# Mutating a minibinder against UPF0102 protein ADN00_15205

The target is UPF0102 protein ADN00_15205, from Chloroflexota.

Target sequence: MKRTKQQTGRIGEQLAADFLTRQGFEIAGRNVRTSSGEIDLLARRGDLLVFVEVKTRTSTRFGFPEEAITPKKMARMMACAEEYLQNHAECDQEWRLDVISILAENSRNDPQIEWFENVFS

Starting minibinder sequence: PSATYYMGKIIAGLINGADEKDIKKLLKKLVKEHDQEEIDEQFEAAEDILSEKNMEKLKKLYEKVIQ

Backbone model:
Amino acid sequence: MKRTKQQTGRIGEQLAADFLTRQGFEIAGRNVRTSSGEIDLLARRGDLLVFVEVKTRTSTRFGFPEEAITPKKMARMMACAEEYLQNHAECDQEWRLDVISILAENSRNDPQIEWFENVFS
Amino acid sequence: PSATYYMGKIIAGLINGADEKDIKKLLKKLVKEHDQEEIDEQFEAAEDILSEKNMEKLKKLYEKVIQ
């Protein structure tokens, strides 16, 4: 159970990376560690830098990803992004936070990829 | 590249209707660069993600790669 879930999550992260590449993004980082936590994916398209949280689910869908993200989790994601920007980017770097949800709800259908752009808008 | 990298690209290709020769090329690399234990783990995870239809297609293509 633990190993399968962890491997499914890692494949989900690769599926999200491939999805973003098809949208014209370059993958600038994977599982990037900061003192505030880990960034699942870091993607770039032109002057835009996107910090991506990837959620992979193989059970009944529980609604919109925002509903699953607590204020504390959101603050932690923001802190990771700000720390990364301080160490790697110019002062005027355009950036945002996105969530990609991989929903593999049943064996009859292939997974759905849902992309929630700019979740801290 | 990791076994997860190859399987992720294989799964994305299956979902998006990629040419079978491209999927087989990725499968050949997976087999060449990783041991059977790693490959088995990836197929188990793929079964949790792919539809039955695409999982069967994956298995058939894999059989062609390993003869």

All structures and effects on binding described here come from computational prediction, not from laboratory measurement.

## Trial 1: N16S

N16, in the binder's first helix, rests against target R22. After N16S, the binder is predicted to bind more loosely. The variant has no reliable placement on the target, so its contacts cannot be read. Serine may be too short to keep the contact with the arginine. The starting sequence remains the working design.

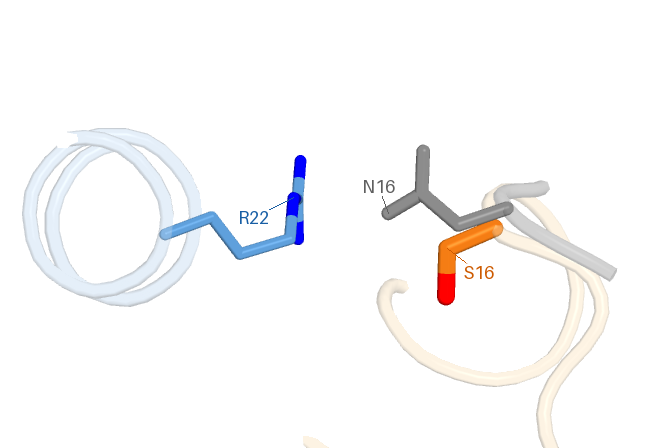
N16S beside target R22, with the old side chain in gray, the new one in orange and the target residue in blue. These views use one predicted model apiece and draw its polar contacts as dashes; the text goes by what most predictions agree on, which may be fewer bonds.

## Trial 2: Y5F

Binder Y5, in helix 1, only grazes target Q14. The Y5F variant is expected to bind less avidly than the working design. F5 makes faint contact with target Q14 and R30. The tyrosine hydroxyl may suit these polar surroundings, but such light contacts do not really explain the loss. Y5 stays.

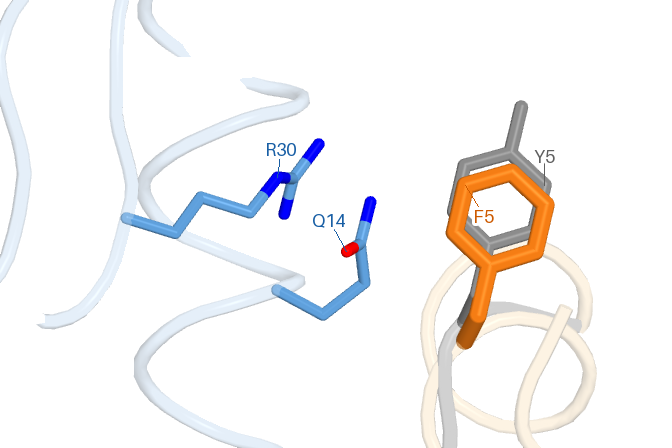
Y5F with target Q14 and R30.

## Trial 3: N54L

N54, in binder helix 4, lies against target D110 and hydrogen bonds to it. Bearing N54L, the binder has about the same predicted strength. Leucine only brushes D110, which also loses its packing with binder I15 and its bond to the backbone of binder S51. A new hydrogen bond from binder D48 to target T8 may compensate. The working design keeps N54.

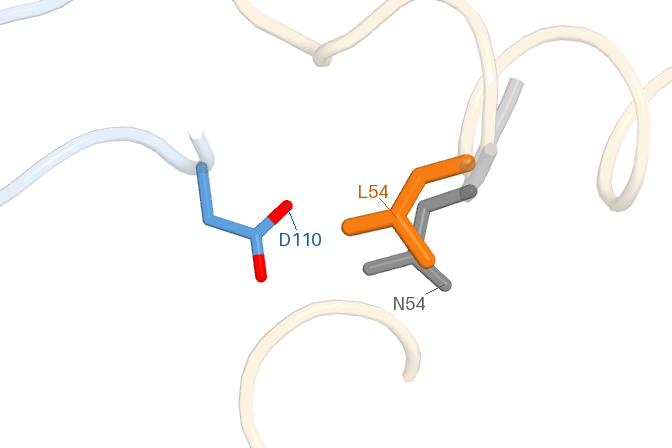
N54L next to target D110.

## Trial 4: I49E

Binder I49, in helix 3, nestles among target T8, I11 and P111. The I49E variant is predicted to lose a great deal of affinity, and no dependable bound arrangement emerges. The likely cause is that a carboxylate in this largely nonpolar patch would give up water without gaining a countercharge. I49 is retained.

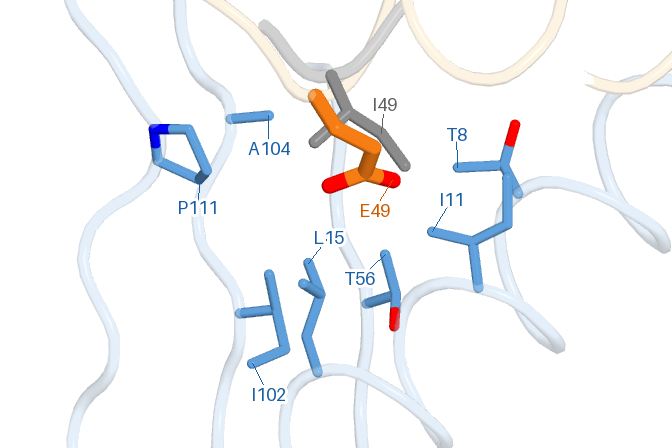
I49E laid onto the earlier design's pose, with target T8, I11, L15, T56, I102, A104 and P111.

## Trial 5: S51V

S51 sits in the binder loop before helix 4. It contacts target N109 and D110, with hydrogen bonding to D110 that involves both side chain and backbone. Modelling suggests that S51V leaves the binder far less able to bind. The variant's position on the target is uncertain. Valine lacks the hydroxyl, and its branching probably crowds a close polar fit between the loops. S51 stays.

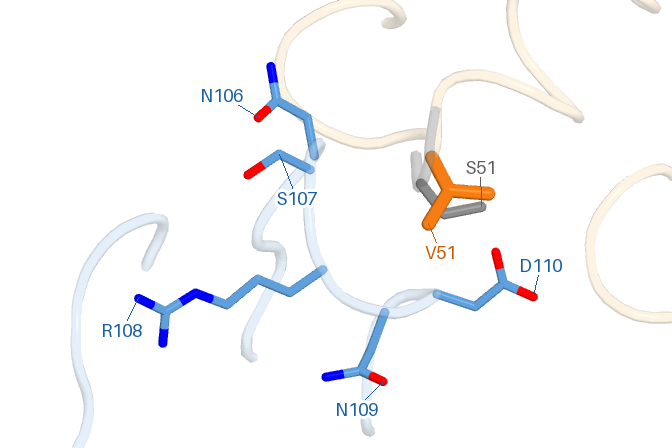
S51V with target N106, S107, R108, N109 and D110.

## Trial 6: I11L

Binder I11, in helix 1, packs against target I11 and L15. After I11L, the binder is predicted to bind tighter. The leucine touches both residues more lightly, so the contacts do not account for the gain. Leucine generally favors a helix more than isoleucine does, which may help helix 1 settle. I11L enters the working design.

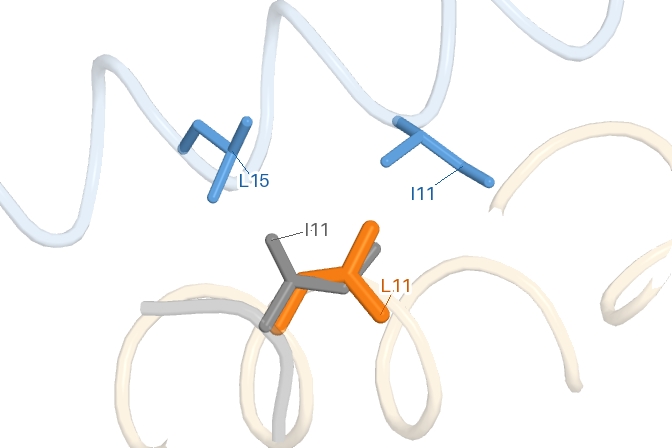
Binder mutation I11L opposite target I11 and L15.

## Trial 7: I15V

I15, in binder helix 1, leans on target loop residues D110 and P111. The I15V variant is expected to bind far less avidly than the working design. Valine still meets both residues, so no lost partner explains the size of the drop. Its shorter side chain may fill the space against the loop less well. I15 is kept.

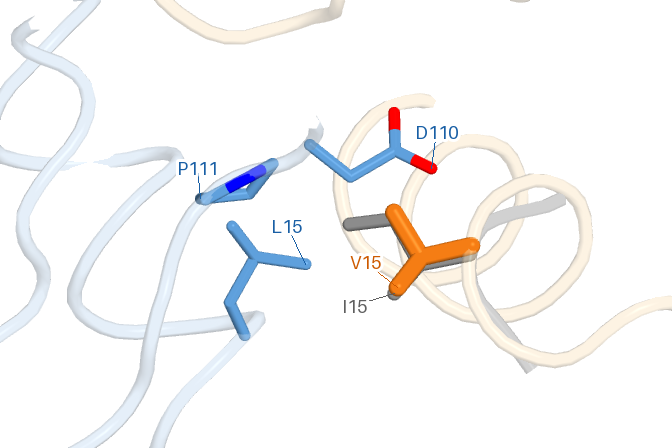
I15V with target L15, D110 and P111.

## Trial 8: E52P

E52, at the start of binder helix 4, lies against target S107 and hydrogen bonds to it, including backbone to backbone. Bearing E52P, the binder is predicted to bind much less strongly. The S107 contacts disappear, and proline merely skims target N106 and R108. Proline has no amide hydrogen and restricts the backbone, either of which could break the pairing. E52 stays.

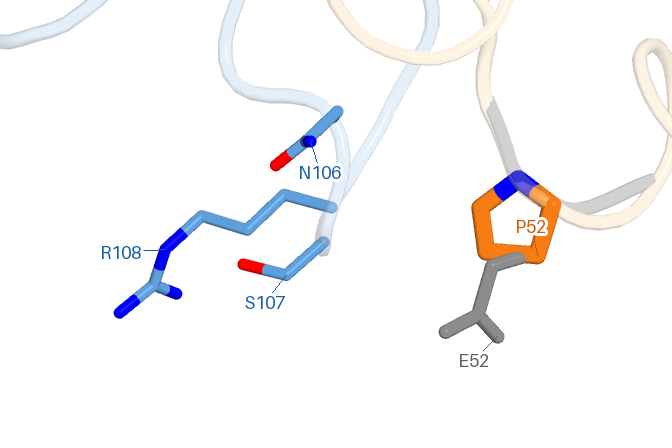
E52P beside target N106, S107 and R108.

## Trial 9: I15S

This trial puts serine in place of binder I15, the helix 1 residue resting on target D110 and P111. The I15S variant is computed to lose affinity heavily. It cannot be placed on the target with confidence. As with valine, insufficient reach is a plausible cause, here combined with the loss of nonpolar surface. The mutation is dropped.

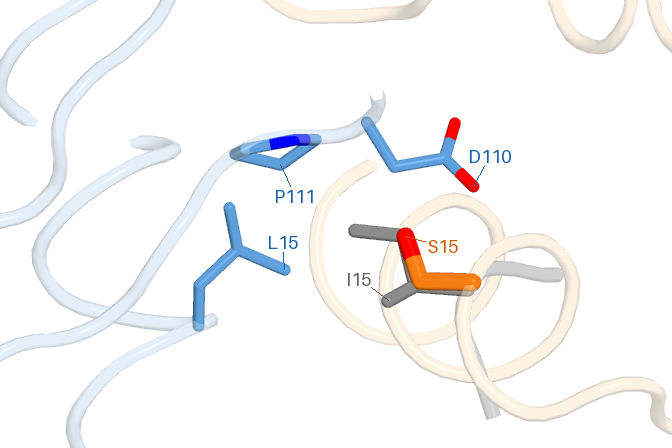
I15S with target L15, D110 and P111.

## Trial 10: E44D

Binder E44, in helix 3, makes only glancing contact with target T4. E44D is predicted to leave the binder about as able to bind as before. Aspartate keeps the charge but has no persistent target contact, suggesting that the original touch contributes little. The working design retains E44.

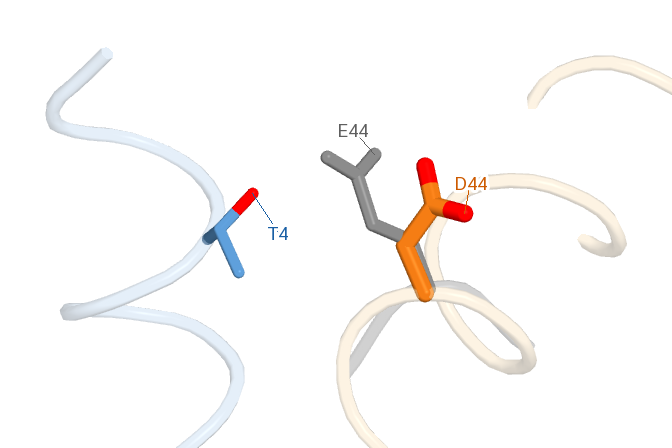
E44D near target T4.

## Trial 11: A12G

The methyl group of binder A12, in helix 1, sits against target D18. After A12G, the binder is expected to bind more loosely. Glycine loses that contact and just grazes target L15, although binder K9 now packs against D18. Removing the side chain probably leaves a gap, and glycine's flexibility may also weaken the helix. A12G is not carried forward.

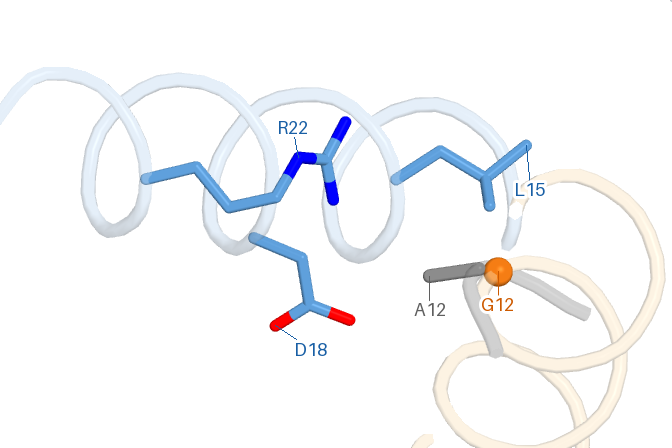
A12G with target L15, D18 and R22.

## Trial 12: A12S

Binder A12, in contact with target D18, now becomes serine. The A12S variant is predicted to bind more avidly than the working design. Serine preserves the D18 packing and adds a hydrogen bond to target R22. A small hydroxyl-bearing side chain seems to fill the space that glycine leaves empty while offering a partner to the charged residues nearby. A12S joins I11L in the working design.

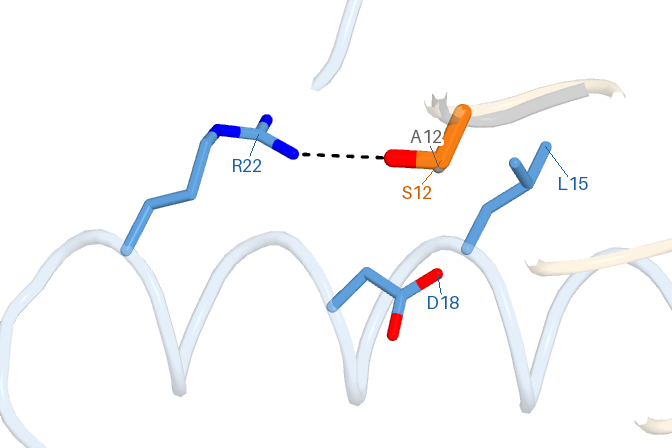
A12S with target L15, D18 and R22.

## Trial 13: T4S

In the working design, binder T4 of helix 1 hydrogen bonds to target Q7 and packs against target R10 and I11. Bearing T4S, the binder is modelled as binding more strongly.

S4 keeps only the R10 contact, but elsewhere binder S12 gains a hydrogen bond to target D18, and binder D48 comes to rest on target T58. Removing threonine's methyl branch may let the binder seat better as a whole. T4S is carried forward.

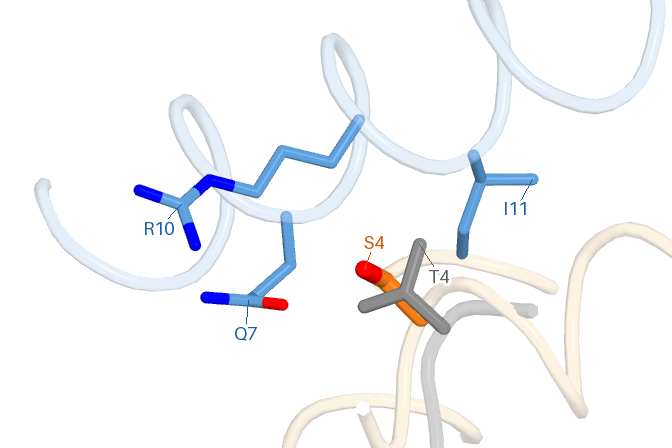
Binder mutation T4S with target Q7, R10 and I11.

## Trial 14: I15L

Binder I15, still against target D110 and P111, is exchanged for its isomer leucine. The I15L variant is expected to roughly keep the affinity of the working design. Leucine packs against the same residues. Set beside valine and serine, this suggests that sufficient nonpolar bulk matters more here than where the side chain branches. With no clear gain, I15 stays.

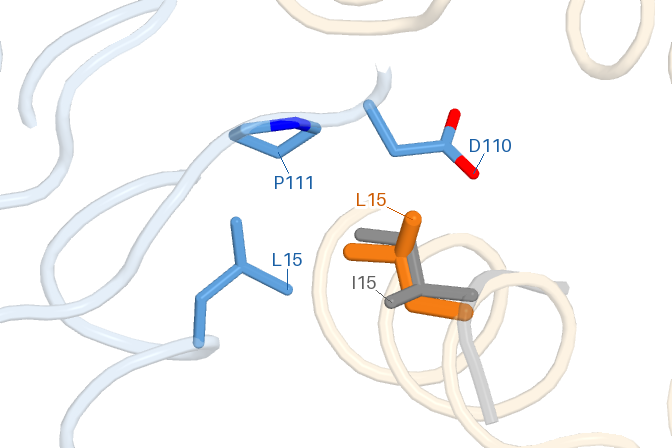
Binder mutation I15L with target L15, D110 and P111.

## Trial 15: I15N

Asparagine now replaces binder I15 at its contact with target D110 and P111. I15N is predicted to leave the binder less able to bind. N15 retains only P111. Binder S51 loses its packing and backbone hydrogen bond with target D110, and binder S12 loses its bond to target D18.

Asparagine has roughly leucine's reach, but its polar amide probably sits poorly against the loop, unsettling contacts farther away. The working design keeps I15.

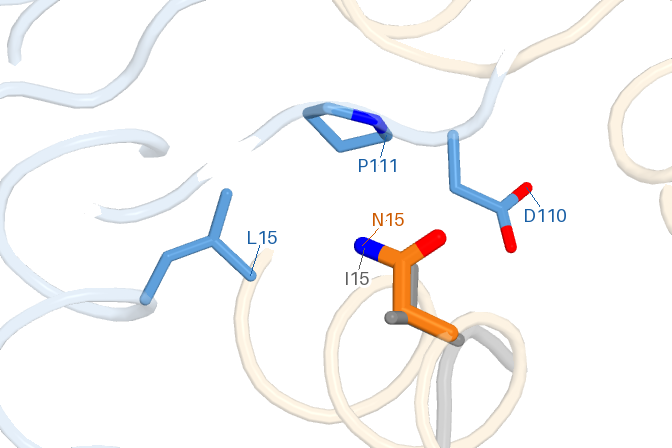
I15N with target L15, D110 and P111.

## Trial 16: Q42M

Q42, in binder helix 3, hydrogen bonds to target Q7. After Q42M, the binder is expected to bind much as before. Methionine gives up the bond and lies against target Q7 and I11, apparently an even trade of a polar interaction for nonpolar packing. Q42 remains.

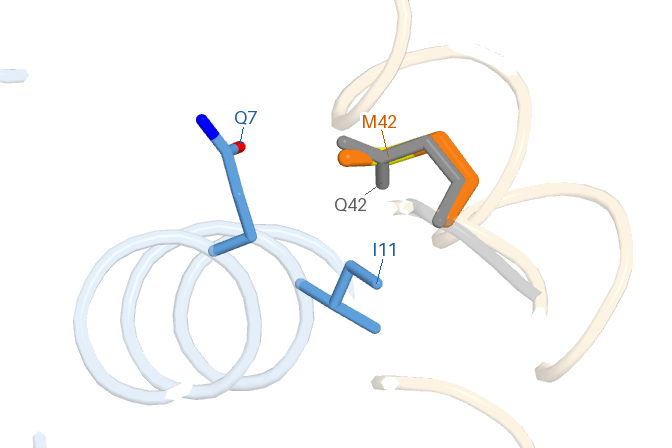
Q42M beside target Q7 and I11.

## Trial 17: S4V

Binder S4, in helix 1, rests against target R10. The S4V variant is predicted to bind less avidly than the working design. Valine keeps R10 and restores the contact with target I11 that threonine made. Both of these beta-branched residues fare worse than serine, so their bulk may hold the helix away from its best fit despite the added contact. S4 is kept.

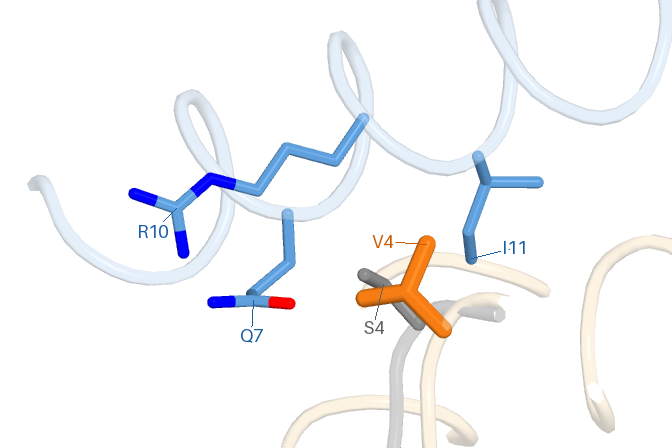
S4V with target Q7, R10 and I11.

## Trial 18: E44T

In the current working design, E44 of binder helix 3 both packs against target T4 and hydrogen bonds to it. Bearing E44T, the binder has essentially unchanged predicted strength. Threonine keeps the packing without the bond. Together with E44D, this suggests that little depends on this contact. E44 stays.

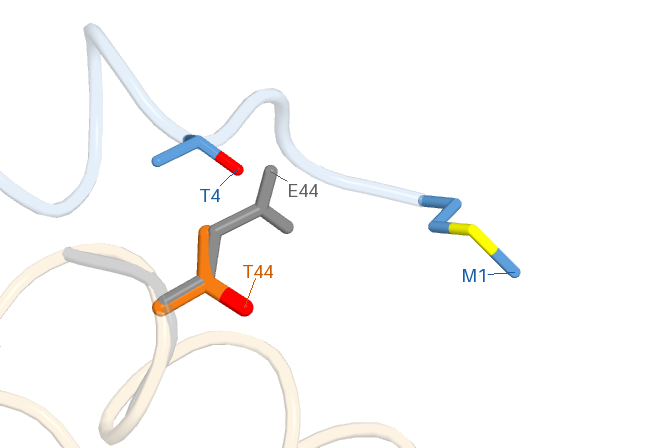
E44T with target M1 and T4.

## The final design and what the target favors

The best design carries T4S+I11L+A12S. It is predicted to bind far better than the starting design, and its interface is modelled with confidence.

Final sequence: PSASYYMGKILSGLINGADEKDIKKLLKKLVKEHDQEEIDEQFEAAEDILSEKNMEKLKKLYEKVIQ

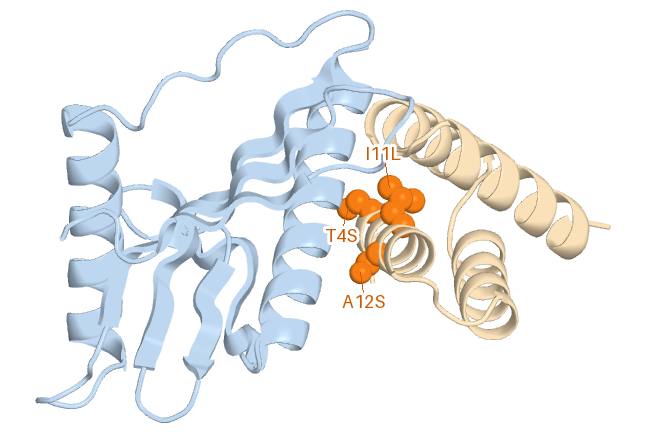
The whole final complex, with the target in pale blue, the binder in pale orange and the side chains that differ from the start as orange spheres.

The predictions favor substantial nonpolar side chains at binder positions 49 and 15. Isoleucine at 49 suits the patch formed by target T8, I11 and P111, where glutamate is very costly. Position 15 takes isoleucine or leucine against target D110 and P111, while shorter or polar residues fare worse. The same target loop also calls for polar partners, with binder S51 bonding to D110 and binder E52 pairing with the backbone of S107. Valine at 51 and proline at 52 are strongly disfavored.

Along binder helix 1, the predictions prefer a small, unbranched serine at 4, leucine at 11 and serine at 12, whose hydroxyl bonds to target D18 in the final model. They also favor keeping Y5 by target Q14 and N16 by target R22. The salt bridges from binder K9 to target D18 and from binder E41 to target R3 appear in both the starting and final designs, though no trial tests them. Binder positions 42, 44 and 54 tolerate the mutations tried.

Overall, the predictions favor a binder that covers the nonpolar surface around target I11 and P111 and preserves hydrogen bonding to the target loop, while avoiding beta-branching at position 4, glycine at 12, reduced bulk at 15 and negative charge at 49.